# Shaping an antibody against bacteriohemerythrin

The target is bacteriohemerythrin from Dechloromonas: MTEQVVVPLTGIEEIDQQHTQLVKCLDDLQDYIGSSYGFAAGFTALNTLMDYTRFHFAFEEQLLGQWNYPHLDNHIAEHKAIADDVAALWDGIEAGQEIDEKMVQTIRGWILDHIKAEDLQYANFLADSALP

The starting antibody Fv, numbered sequentially along each chain: VH: EVQLQESGPSLVKPSQTLSLTCSVTGDSITLDAWSWIRKFPGNKLEYMGYIFNPRRISYHPSLKSRISITRDTSKNQYYLQLNSVTTEDTATYYCASLLGDVWGAGTTVTVSS VL: DIVLTQSPATLSVTPGDSVSLSCRASQSVSKYFHWYQQKSHESPRLLIKYASTLESGIPSRFSGSGSGTDFTLSINSVETEDFGMYFCQQLYDDVVTFGGGTKLEIK

Predicted starting complex, target first:
């Protein structure tokens, strides 16, 4: 059973649906940590989250490019910063680090903070730019 | 796009070692964990094991005494060795990602004298 | 290791019927449980991951439910392309296992 985490709505239907799916992936990974588990369960949950995050970031960048969002370069830079941080965590897992509560909370913070701060910024831009 | 391709002999004699190679293209094998799976004549699947890295390998208990899964990151390949085969090891062998979202086409191996 | 028991072994249906396939685990696997389809002469295809999440590209007539020990794959309005083998898989512990399979065949 997935727990629903409240994230701010952007008002953009496809983005809000993808944010809901991202939260589900994060909750699935969190549930792994709270149960008795083998490596395969944790690894596949993490890998699913990472694949969906890459998909979502690419979708946003394309959409914002189509809108001529003036802060697109900053948004791409934030996506790259998260991707680099995740790559460093992956190197640690390759080297033998366990997928644990601290790692999950770190990833969760990166993604949810990005959604709250950066994604709402472009949603507000679109709302302010809309003309009747 | 990630693609997987199995290669190796189609015929192996009883008591010999079956050796198969999976070639991975489109991504580095260090970015996922990789499985060997086989399908017997009767439509039964058996999960043989997976490798993430040399320190994180899992084998099905029924095969543990005779199976080895290894990888070579410089060739972007991983391997199956199955020792002391019998006719009951006749199957189609697949390589796949651990999640199971990417599969090779499979290679049929017959164990016969 | 965790044993997965699929039932029925064979299910004969007419296209347009709705069906349910069952898989029972010998111990709880929480939601670390997948469903696969394998048609003749093809590699297996992931349908449902984590008991209920539909894999990208899989038709919405497929759905999964269950948690713990009892899992169900449902197909609403079976199409001719759906006939073949269906396998459940658990990956809760380090030893990943498959169920014995259910053959979905035309009546």
């Amino acid at each position: 059973m997935t727990e629903q985490v409240v994230v701010p709505l952007t008002g953009i239907e496809e983005i809000d649906q993808q944010h809901t799916q991202l939260v589900k992936c994060l909750d699935d990974l969190q549930d792994y940590i709270g149960s008795s588990y083998g490596f395969a369960a944790g690894f596949t949950a993490l890998n699913t989250l990472m694949d969906y995050t890459r998909f979502h970031f690419a979708f946003e960048e394309q959409l914002l490019g189509q809108w001529n969002y003036p802060h697109l370069d900053n948004h791409i830079a934030e996506h790259k910063a998260i991707a680099d941080d995740v790559a460093a965590l992956w190197d640690g897992i390759e080297a033998g680090q366990e997928i644990d509560e601290k790692m999950v909370q770190t990833i969760r913070g990166w993604i949810l903070d990005h959604i709250k701060a950066e994604d709402l910024q472009y949603a507000n831009f679109l709302a302010d730019s809309a003309l009747p | 796009e990630v693609q997987l391709q199995e290669s190796g002999p189609s015929l192996v004699k009883p008591s010999q070692t079956l050796s198969l190679t999976c070639s991975v293209t489109g991504d580095s094998i260090t970015l996922d964990a990789w499985s060997w799976i086989r399908k017997f004549p009767g439509n039964k699947l058996e999960y043989m094991g997976y490798i993430f890295n040399p320190r994180r390998i899992s084998y099905h208990p029924s095969l543990k005494s005779r199976i080895s899964i290894t990888r070579d990151t410089s060739k972007n390949q991983y391997y199956l060795q199955l020792n002391s085969v019998t006719t009951e090891d006749t199957a189609t062998y697949y390589c796949a990602s651990l999640l199971g979202d990417v599969w090779g086409a499979g290679t049929t191996v017959t164990v016969s004298s | 290791d965790i044993v997965l028991t699929q039932s029925p072994a064979t299910l004969s249906v007419t296209p347009g019927d709705s069906v349910s396939l069952s898989c029972r685990a010998s111990q709880s696997v929480s939601k670390y449980f997948h469903w696969y389809q394998q048609k003749s002469h093809e590699s297996p295809r992931l349908l449902i991951k984590y008991a209920s999440t539909l894999e990208s590209g899989i038709p919405s007539r497929f759905s999964g439910s269950g948690s713990g020990t009892d899992f169900t794959l449902s197909i609403n309005s079976v199409e001719t392309e759906d006939f073949g083998m269906y396998f459940c898989q658990q990956l809760y512990d380090d030893v990943v296992t498959f169920g014995g399979g259910t053959k979905l065949e035309i009546k």

Every structure and outcome here is a prediction, with no binding measurements behind it.

## Heavy-chain CDR1 and light-chain CDR2

The first variant is heavy-chain Leu31Lys, at a leucine that only grazes target Phe43, Asn47 and Trp90. Predicted binding is stronger, so this becomes the parent, the design on which further changes are made. The lysine just brushes target Trp90. Its contacts do not explain the gain, though a charged side chain may suit such a peripheral spot.

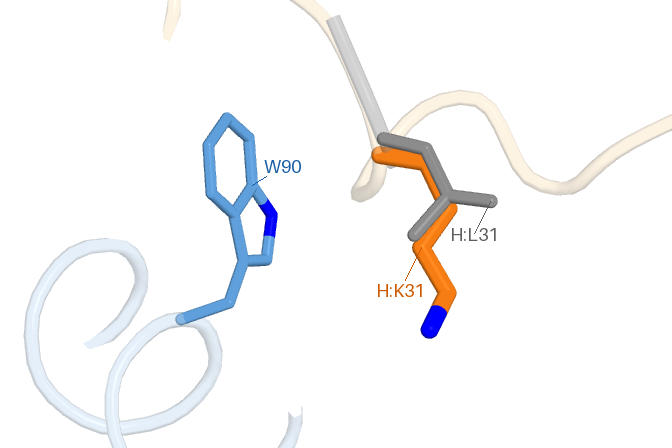
Heavy-chain Leu31Lys beside target Trp90, with the old side chain gray, the new one orange and the target blue. Dashes in these pictures mark polar contacts in a single prediction; the text goes by what most predictions agree on, which may be fewer bonds.

Light-chain Tyr50Arg replaces a tyrosine that rests on target Thr44 and Thr48 and hydrogen-bonds to the Ala45 backbone. The variant comes out ahead in the prediction and becomes the parent. Arginine still touches both threonines and now hydrogen-bonds to target Thr48, while light-chain Tyr32 gains contact with target Thr44. A flexible hydrogen-bond donor probably suits this hydroxyl-bearing patch.

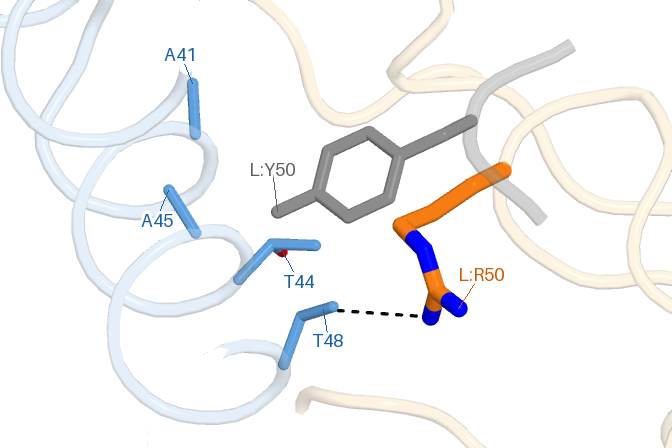
Light-chain Tyr50Arg with target Thr44, Ala45 and Thr48.

## Heavy-chain CDR2 and target Phe39

Heavy-chain Tyr50Leu and Arg56Phe arrive together. Both original residues lean on target Phe39, and the arginine forms a salt bridge with target Glu98. The pair is predicted to impair binding and is dropped. Both replacements still reach Phe39, but the salt bridge is gone, a plausible cost that this variant cannot separate from losing the tyrosine.

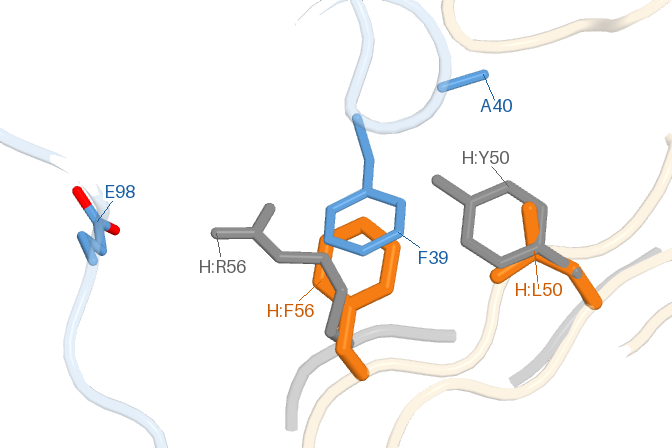
Heavy-chain Tyr50Leu and Arg56Phe with target Phe39, Ala40 and Glu98.

Heavy-chain Phe52Val changes a ring nestled among target Phe39, Phe43, Trp90, Ile93 and Glu94. Predicted binding is weaker, and the parent stays. Valine touches only Phe39, so it seems too short to span this largely hydrophobic surface.

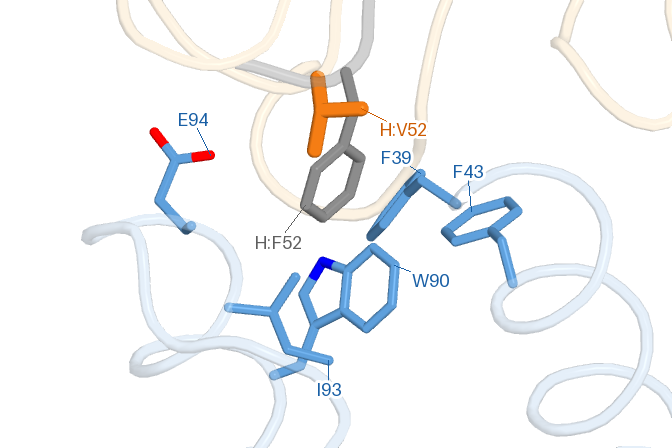
Heavy-chain Phe52Val among target Phe39, Phe43, Trp90, Ile93 and Glu94.

## The CDR3 loops

Light-chain Asp94Trp alters a residue in glancing contact with target Gly38 and Phe39. This variant comes out behind in the prediction and is set aside. Tryptophan merely skims Gly38, which suggests that its large ring finds nowhere to bury itself.

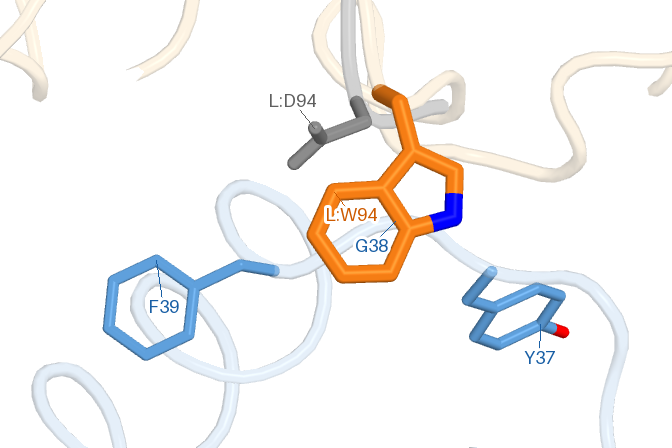
Light-chain Asp94Trp near target Tyr37, Gly38 and Phe39.

Heavy-chain Leu99Val shortens a side chain lying against target Phe43, Thr44 and Asn47. The change is predicted to diminish binding, so leucine stays. Valine keeps Phe43 and Asn47, but both it and light-chain Tyr32 lose target Thr44. Looser packing apparently outweighs a new salt bridge between light-chain Arg50 and target Asp28.

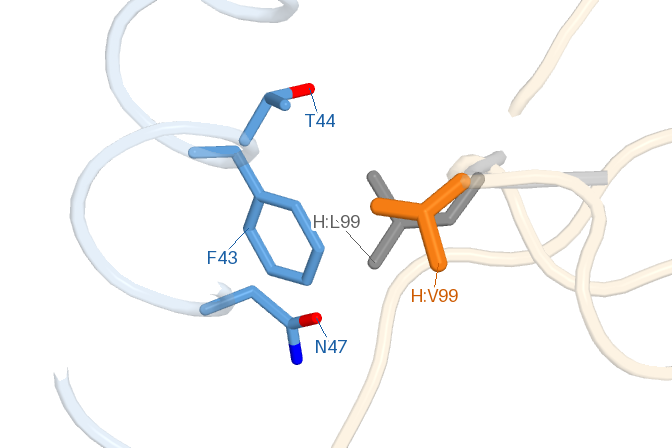
Heavy-chain Leu99Val against target Phe43, Thr44 and Asn47.

## Heavy-chain CDR1 and CDR2

Heavy-chain Arg56Leu replaces the arginine that touches target Phe39 and pairs with Glu98. Predicted binding is weaker, and the change is dropped. Leucine preserves the Phe39 contact but cannot form the salt bridge. With no second change involved, this points to the value of the charge pair.

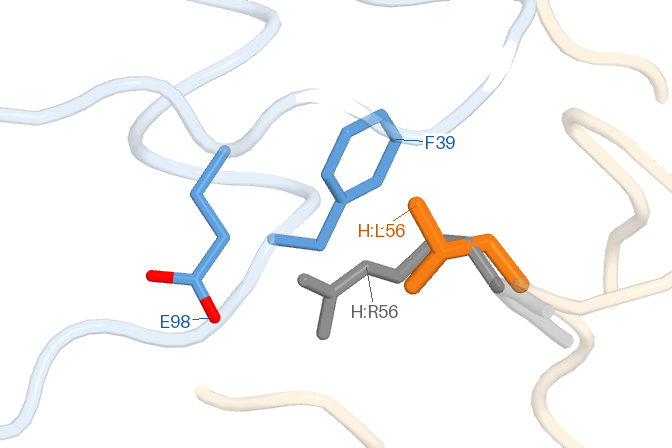
Heavy-chain Arg56Leu with target Phe39 and Glu98.

Heavy-chain Ala33Leu enlarges a residue that sits against target Phe43. The variant falls behind the parent in the prediction. Leucine reaches target Phe39, Ala40 and Phe43, but heavy-chain Tyr50 loses Phe39, and heavy-chain Leu98 and Leu99 lose Phe43. The added bulk seems to win its contacts by displacing its neighbors.

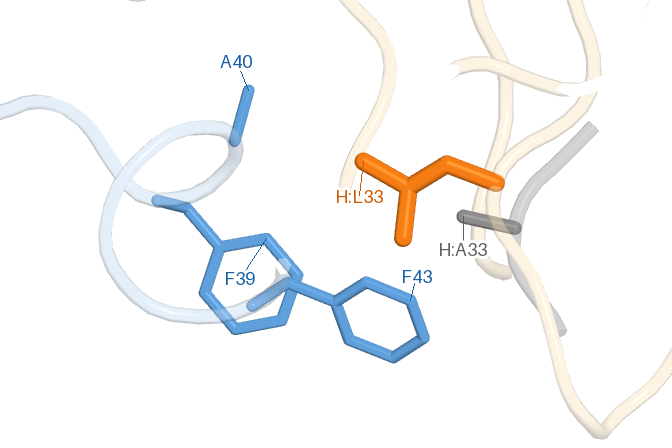
Heavy-chain Ala33Leu with target Phe39, Ala40 and Phe43.

Heavy-chain Tyr50Ile swaps out the ring resting on target Phe39. It is predicted to impair binding, so tyrosine remains. Isoleucine makes no lasting target contact, and heavy-chain Phe52 trades target Trp90, Ile93 and Glu94 for Ala40. The tyrosine may help position that neighboring ring.

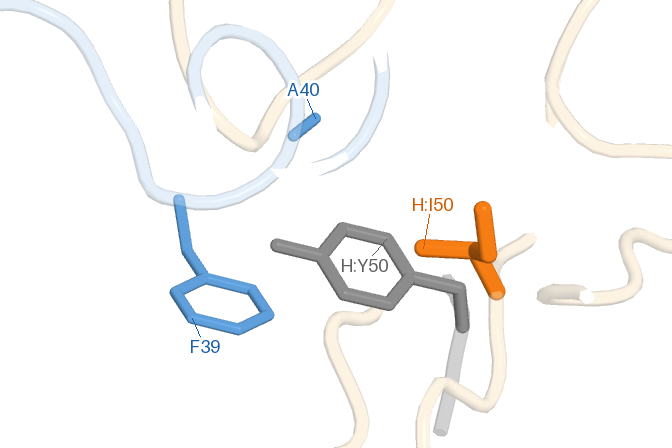
Heavy-chain Tyr50Ile near target Phe39 and Ala40.

Heavy-chain Lys31Met revisits the lysine that brushes target Trp90. Predicted binding is weaker than the parent's, and lysine is retained. Methionine makes fuller contact with Trp90, so contact alone does not explain the result. Since lysine also outdoes leucine, this position may prefer polarity or positive charge.

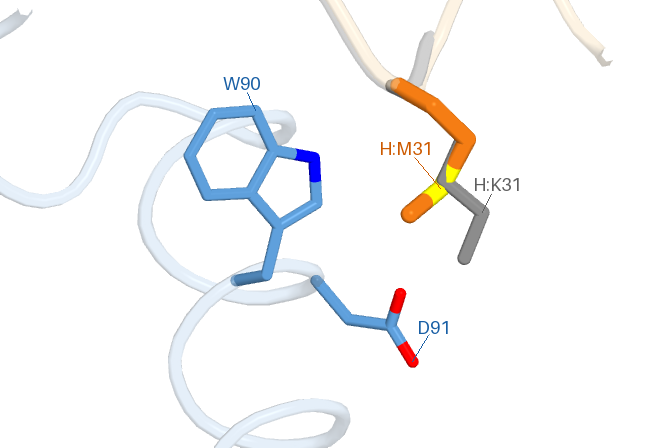
Heavy-chain Lys31Met beside target Trp90 and Asp91.

## Around target Ala41 and Phe43

Light-chain Leu91Tyr changes a residue whose backbone hydrogen-bonds to that of target Ala41. The variant comes out behind in the prediction and is discarded. Tyrosine touches target Ala40, Ala41 and Thr44, but the backbone bond disappears, and light-chain Tyr32 and Arg50 both lose their contact with Thr44. The ring probably crowds an occupied space.

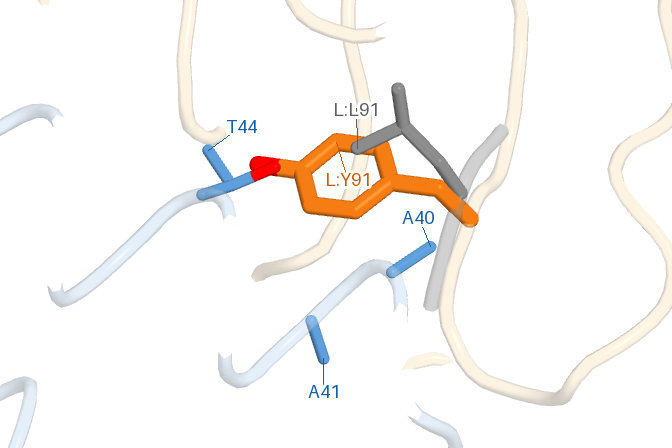
Light-chain Leu91Tyr with target Ala40, Ala41 and Thr44.

Heavy-chain Phe52His puts a different ring where phenylalanine meets target Phe39, Phe43, Trp90, Ile93 and Glu94. Predicted binding is far weaker, and the parent stands. Histidine loses Trp90 and Glu94. Heavy-chain Thr30 also loses its backbone hydrogen bond to target Trp90, and heavy-chain Arg56 its salt bridge, although heavy-chain Arg55 and Arg56 find new bonds to the target backbone. A smaller, polar ring likely fits this hydrophobic patch poorly and unsettles the nearby loops.

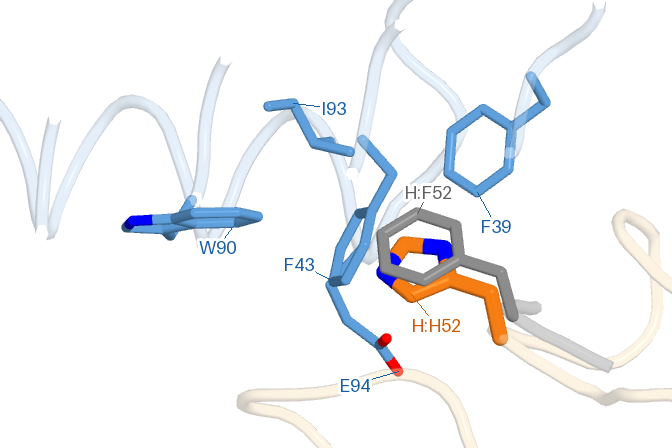
Heavy-chain Phe52His among target Phe39, Phe43, Trp90, Ile93 and Glu94.

## Light-chain CDR3 and the heavy-chain loops

The next variant combines light-chain Leu91Ile and Tyr92Leu. The leucine has its backbone bond to target Ala41, while the tyrosine hydrogen-bonds to target Ser36, touches Tyr37 and pairs backbones with Gly38. Together the changes are predicted to boost binding, and both enter the parent. The backbone bonds and Tyr37 contact survive, the Ser36 bond goes, and isoleucine adds contact with target Thr44. Extra packing without crowding may be the reason, but neither change can be credited alone.

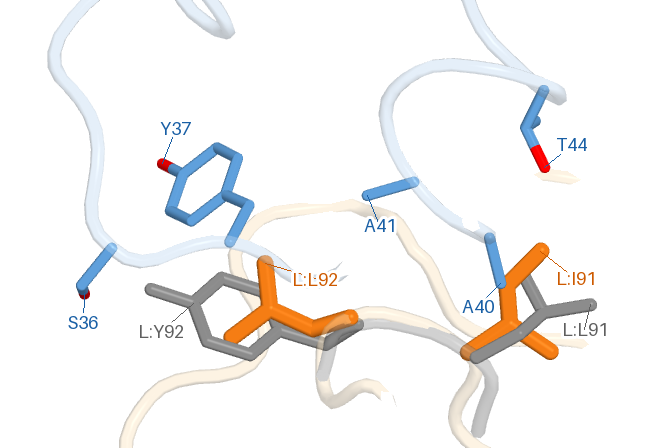
Light-chain Leu91Ile and Tyr92Leu with target Ser36, Tyr37, Ala41 and Thr44.

Heavy-chain Ala33Phe comes with light-chain Leu92Tyr. The alanine sits against target Phe43, and the leucine touches target Tyr37 and bonds to the Gly38 backbone. This variant comes out far behind in the prediction and is dropped. Its placement on the target is too uncertain to read contacts from. Crowding by the phenylalanine is a reasonable suspicion, since earlier parents accommodate the tyrosine, but the changes are not separated here.

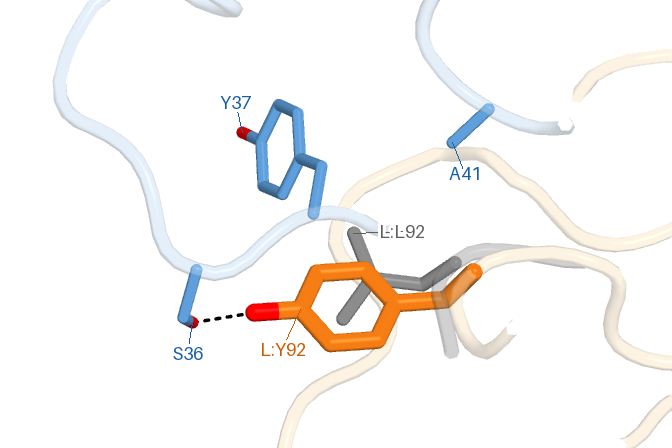
Light-chain Leu92Tyr with target Ser36, Tyr37 and Ala41.

Heavy-chain Leu99Val returns on the updated parent, where leucine still meets target Phe43, Thr44 and Asn47. It is again predicted to diminish binding and is left out. This time valine keeps Phe43 and Thr44 but loses Asn47, while light-chain Tyr32 and Arg50 lose target Thr44. In both settings, valine appears too short to cover the whole patch.

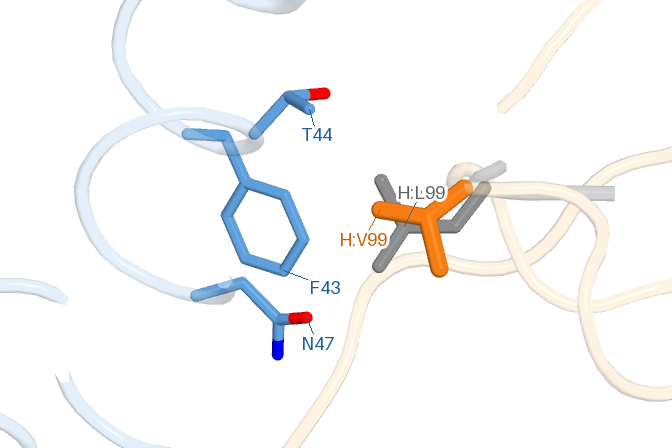
Heavy-chain Leu99Val beside target Phe43, Thr44 and Asn47.

Heavy-chain Phe52Leu and Arg55Glu change the ring lying among target Phe39, Phe43, Trp90, Ile93 and Glu94, plus an arginine with no persistent target contact. Predicted binding is weaker, so neither is kept. Leucine reaches only Phe39, and glutamate finds no stable partner. The shrunken footprint echoes that of valine at this position, though the charge reversal may also contribute.

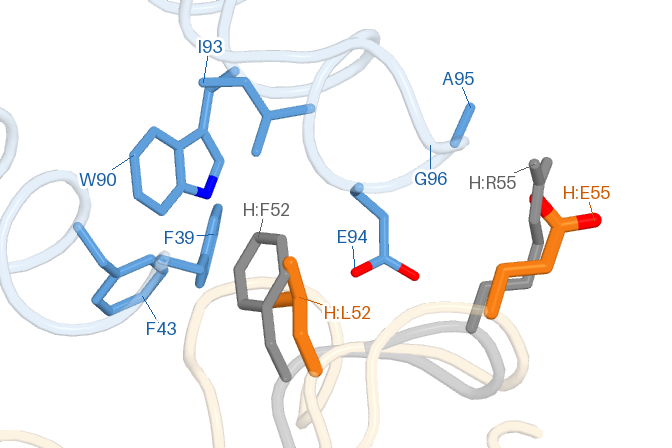
Heavy-chain Phe52Leu and Arg55Glu with target Phe39, Phe43, Trp90 and Ile93 through Gly96.

Light-chain Ile91Met is paired with Asp94Val in the same loop. The isoleucine touches target Thr44 and bonds to the Ala41 backbone, while the aspartate grazes target Gly38 and Phe39. Predicted binding is essentially unchanged, and the parent stays. Methionine keeps the backbone bond and exchanges Thr44 for target Ala40, while valine settles against Gly38. The changes may each be neutral, or they may offset each other.

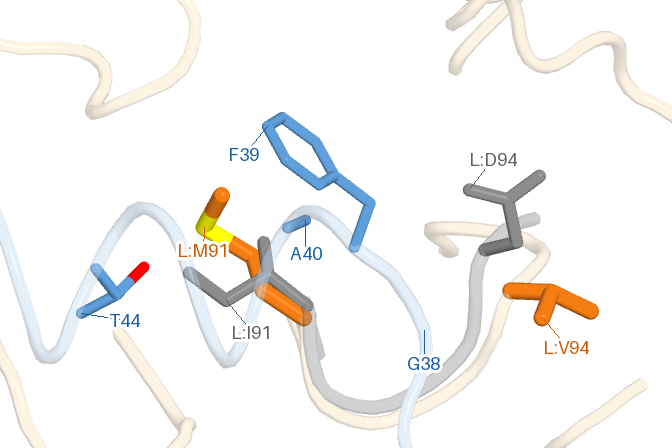
Light-chain Ile91Met and Asp94Val with target Gly38, Phe39, Ala40 and Thr44.

## The whole interface

The best design carries heavy-chain Leu31Lys and light-chain Tyr50Arg, Leu91Ile and Tyr92Leu. Its predicted binding is far stronger than the starting antibody's, and its interface is modelled with confidence.

Its sequence is: VH: EVQLQESGPSLVKPSQTLSLTCSVTGDSITKDAWSWIRKFPGNKLEYMGYIFNPRRISYHPSLKSRISITRDTSKNQYYLQLNSVTTEDTATYYCASLLGDVWGAGTTVTVSS VL: DIVLTQSPATLSVTPGDSVSLSCRASQSVSKYFHWYQQKSHESPRLLIKRASTLESGIPSRFSGSGSGTDFTLSINSVETEDFGMYFCQQILDDVVTFGGGTKLEIK

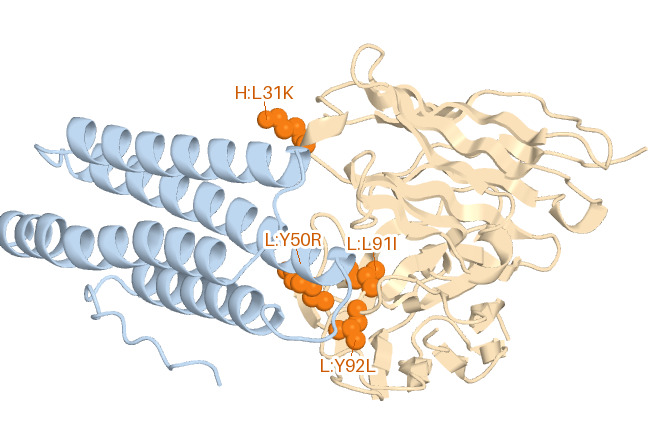
The final complex, with the target pale blue, the antibody pale orange and side chains that differ from the start as orange spheres.

The predictions favor an aromatic center on the heavy chain: Phe52 across target Phe39, Phe43, Trp90, Ile93 and Glu94, with heavy-chain Tyr50 alongside. Around target Phe43, they prefer a small alanine at heavy-chain position 33 and the reach of leucine at 99. Positive charge is favored at heavy-chain 56, opposite target Glu98, and lysine is preferred to leucine or methionine at heavy-chain 31.

On the light chain, the predictions favor arginine at 50, facing target Thr44 and Thr48. They also favor aliphatic residues at light-chain 91 and 92 that preserve the backbone hydrogen bonds to target Ala41 and Gly38.

They argue against smaller or more polar replacements for heavy-chain Phe52, added bulk at heavy-chain 33, and large rings at light-chain 91 or 94. A side chain that touches more of this target can still weaken predicted binding, particularly when its neighbors lose their own contacts.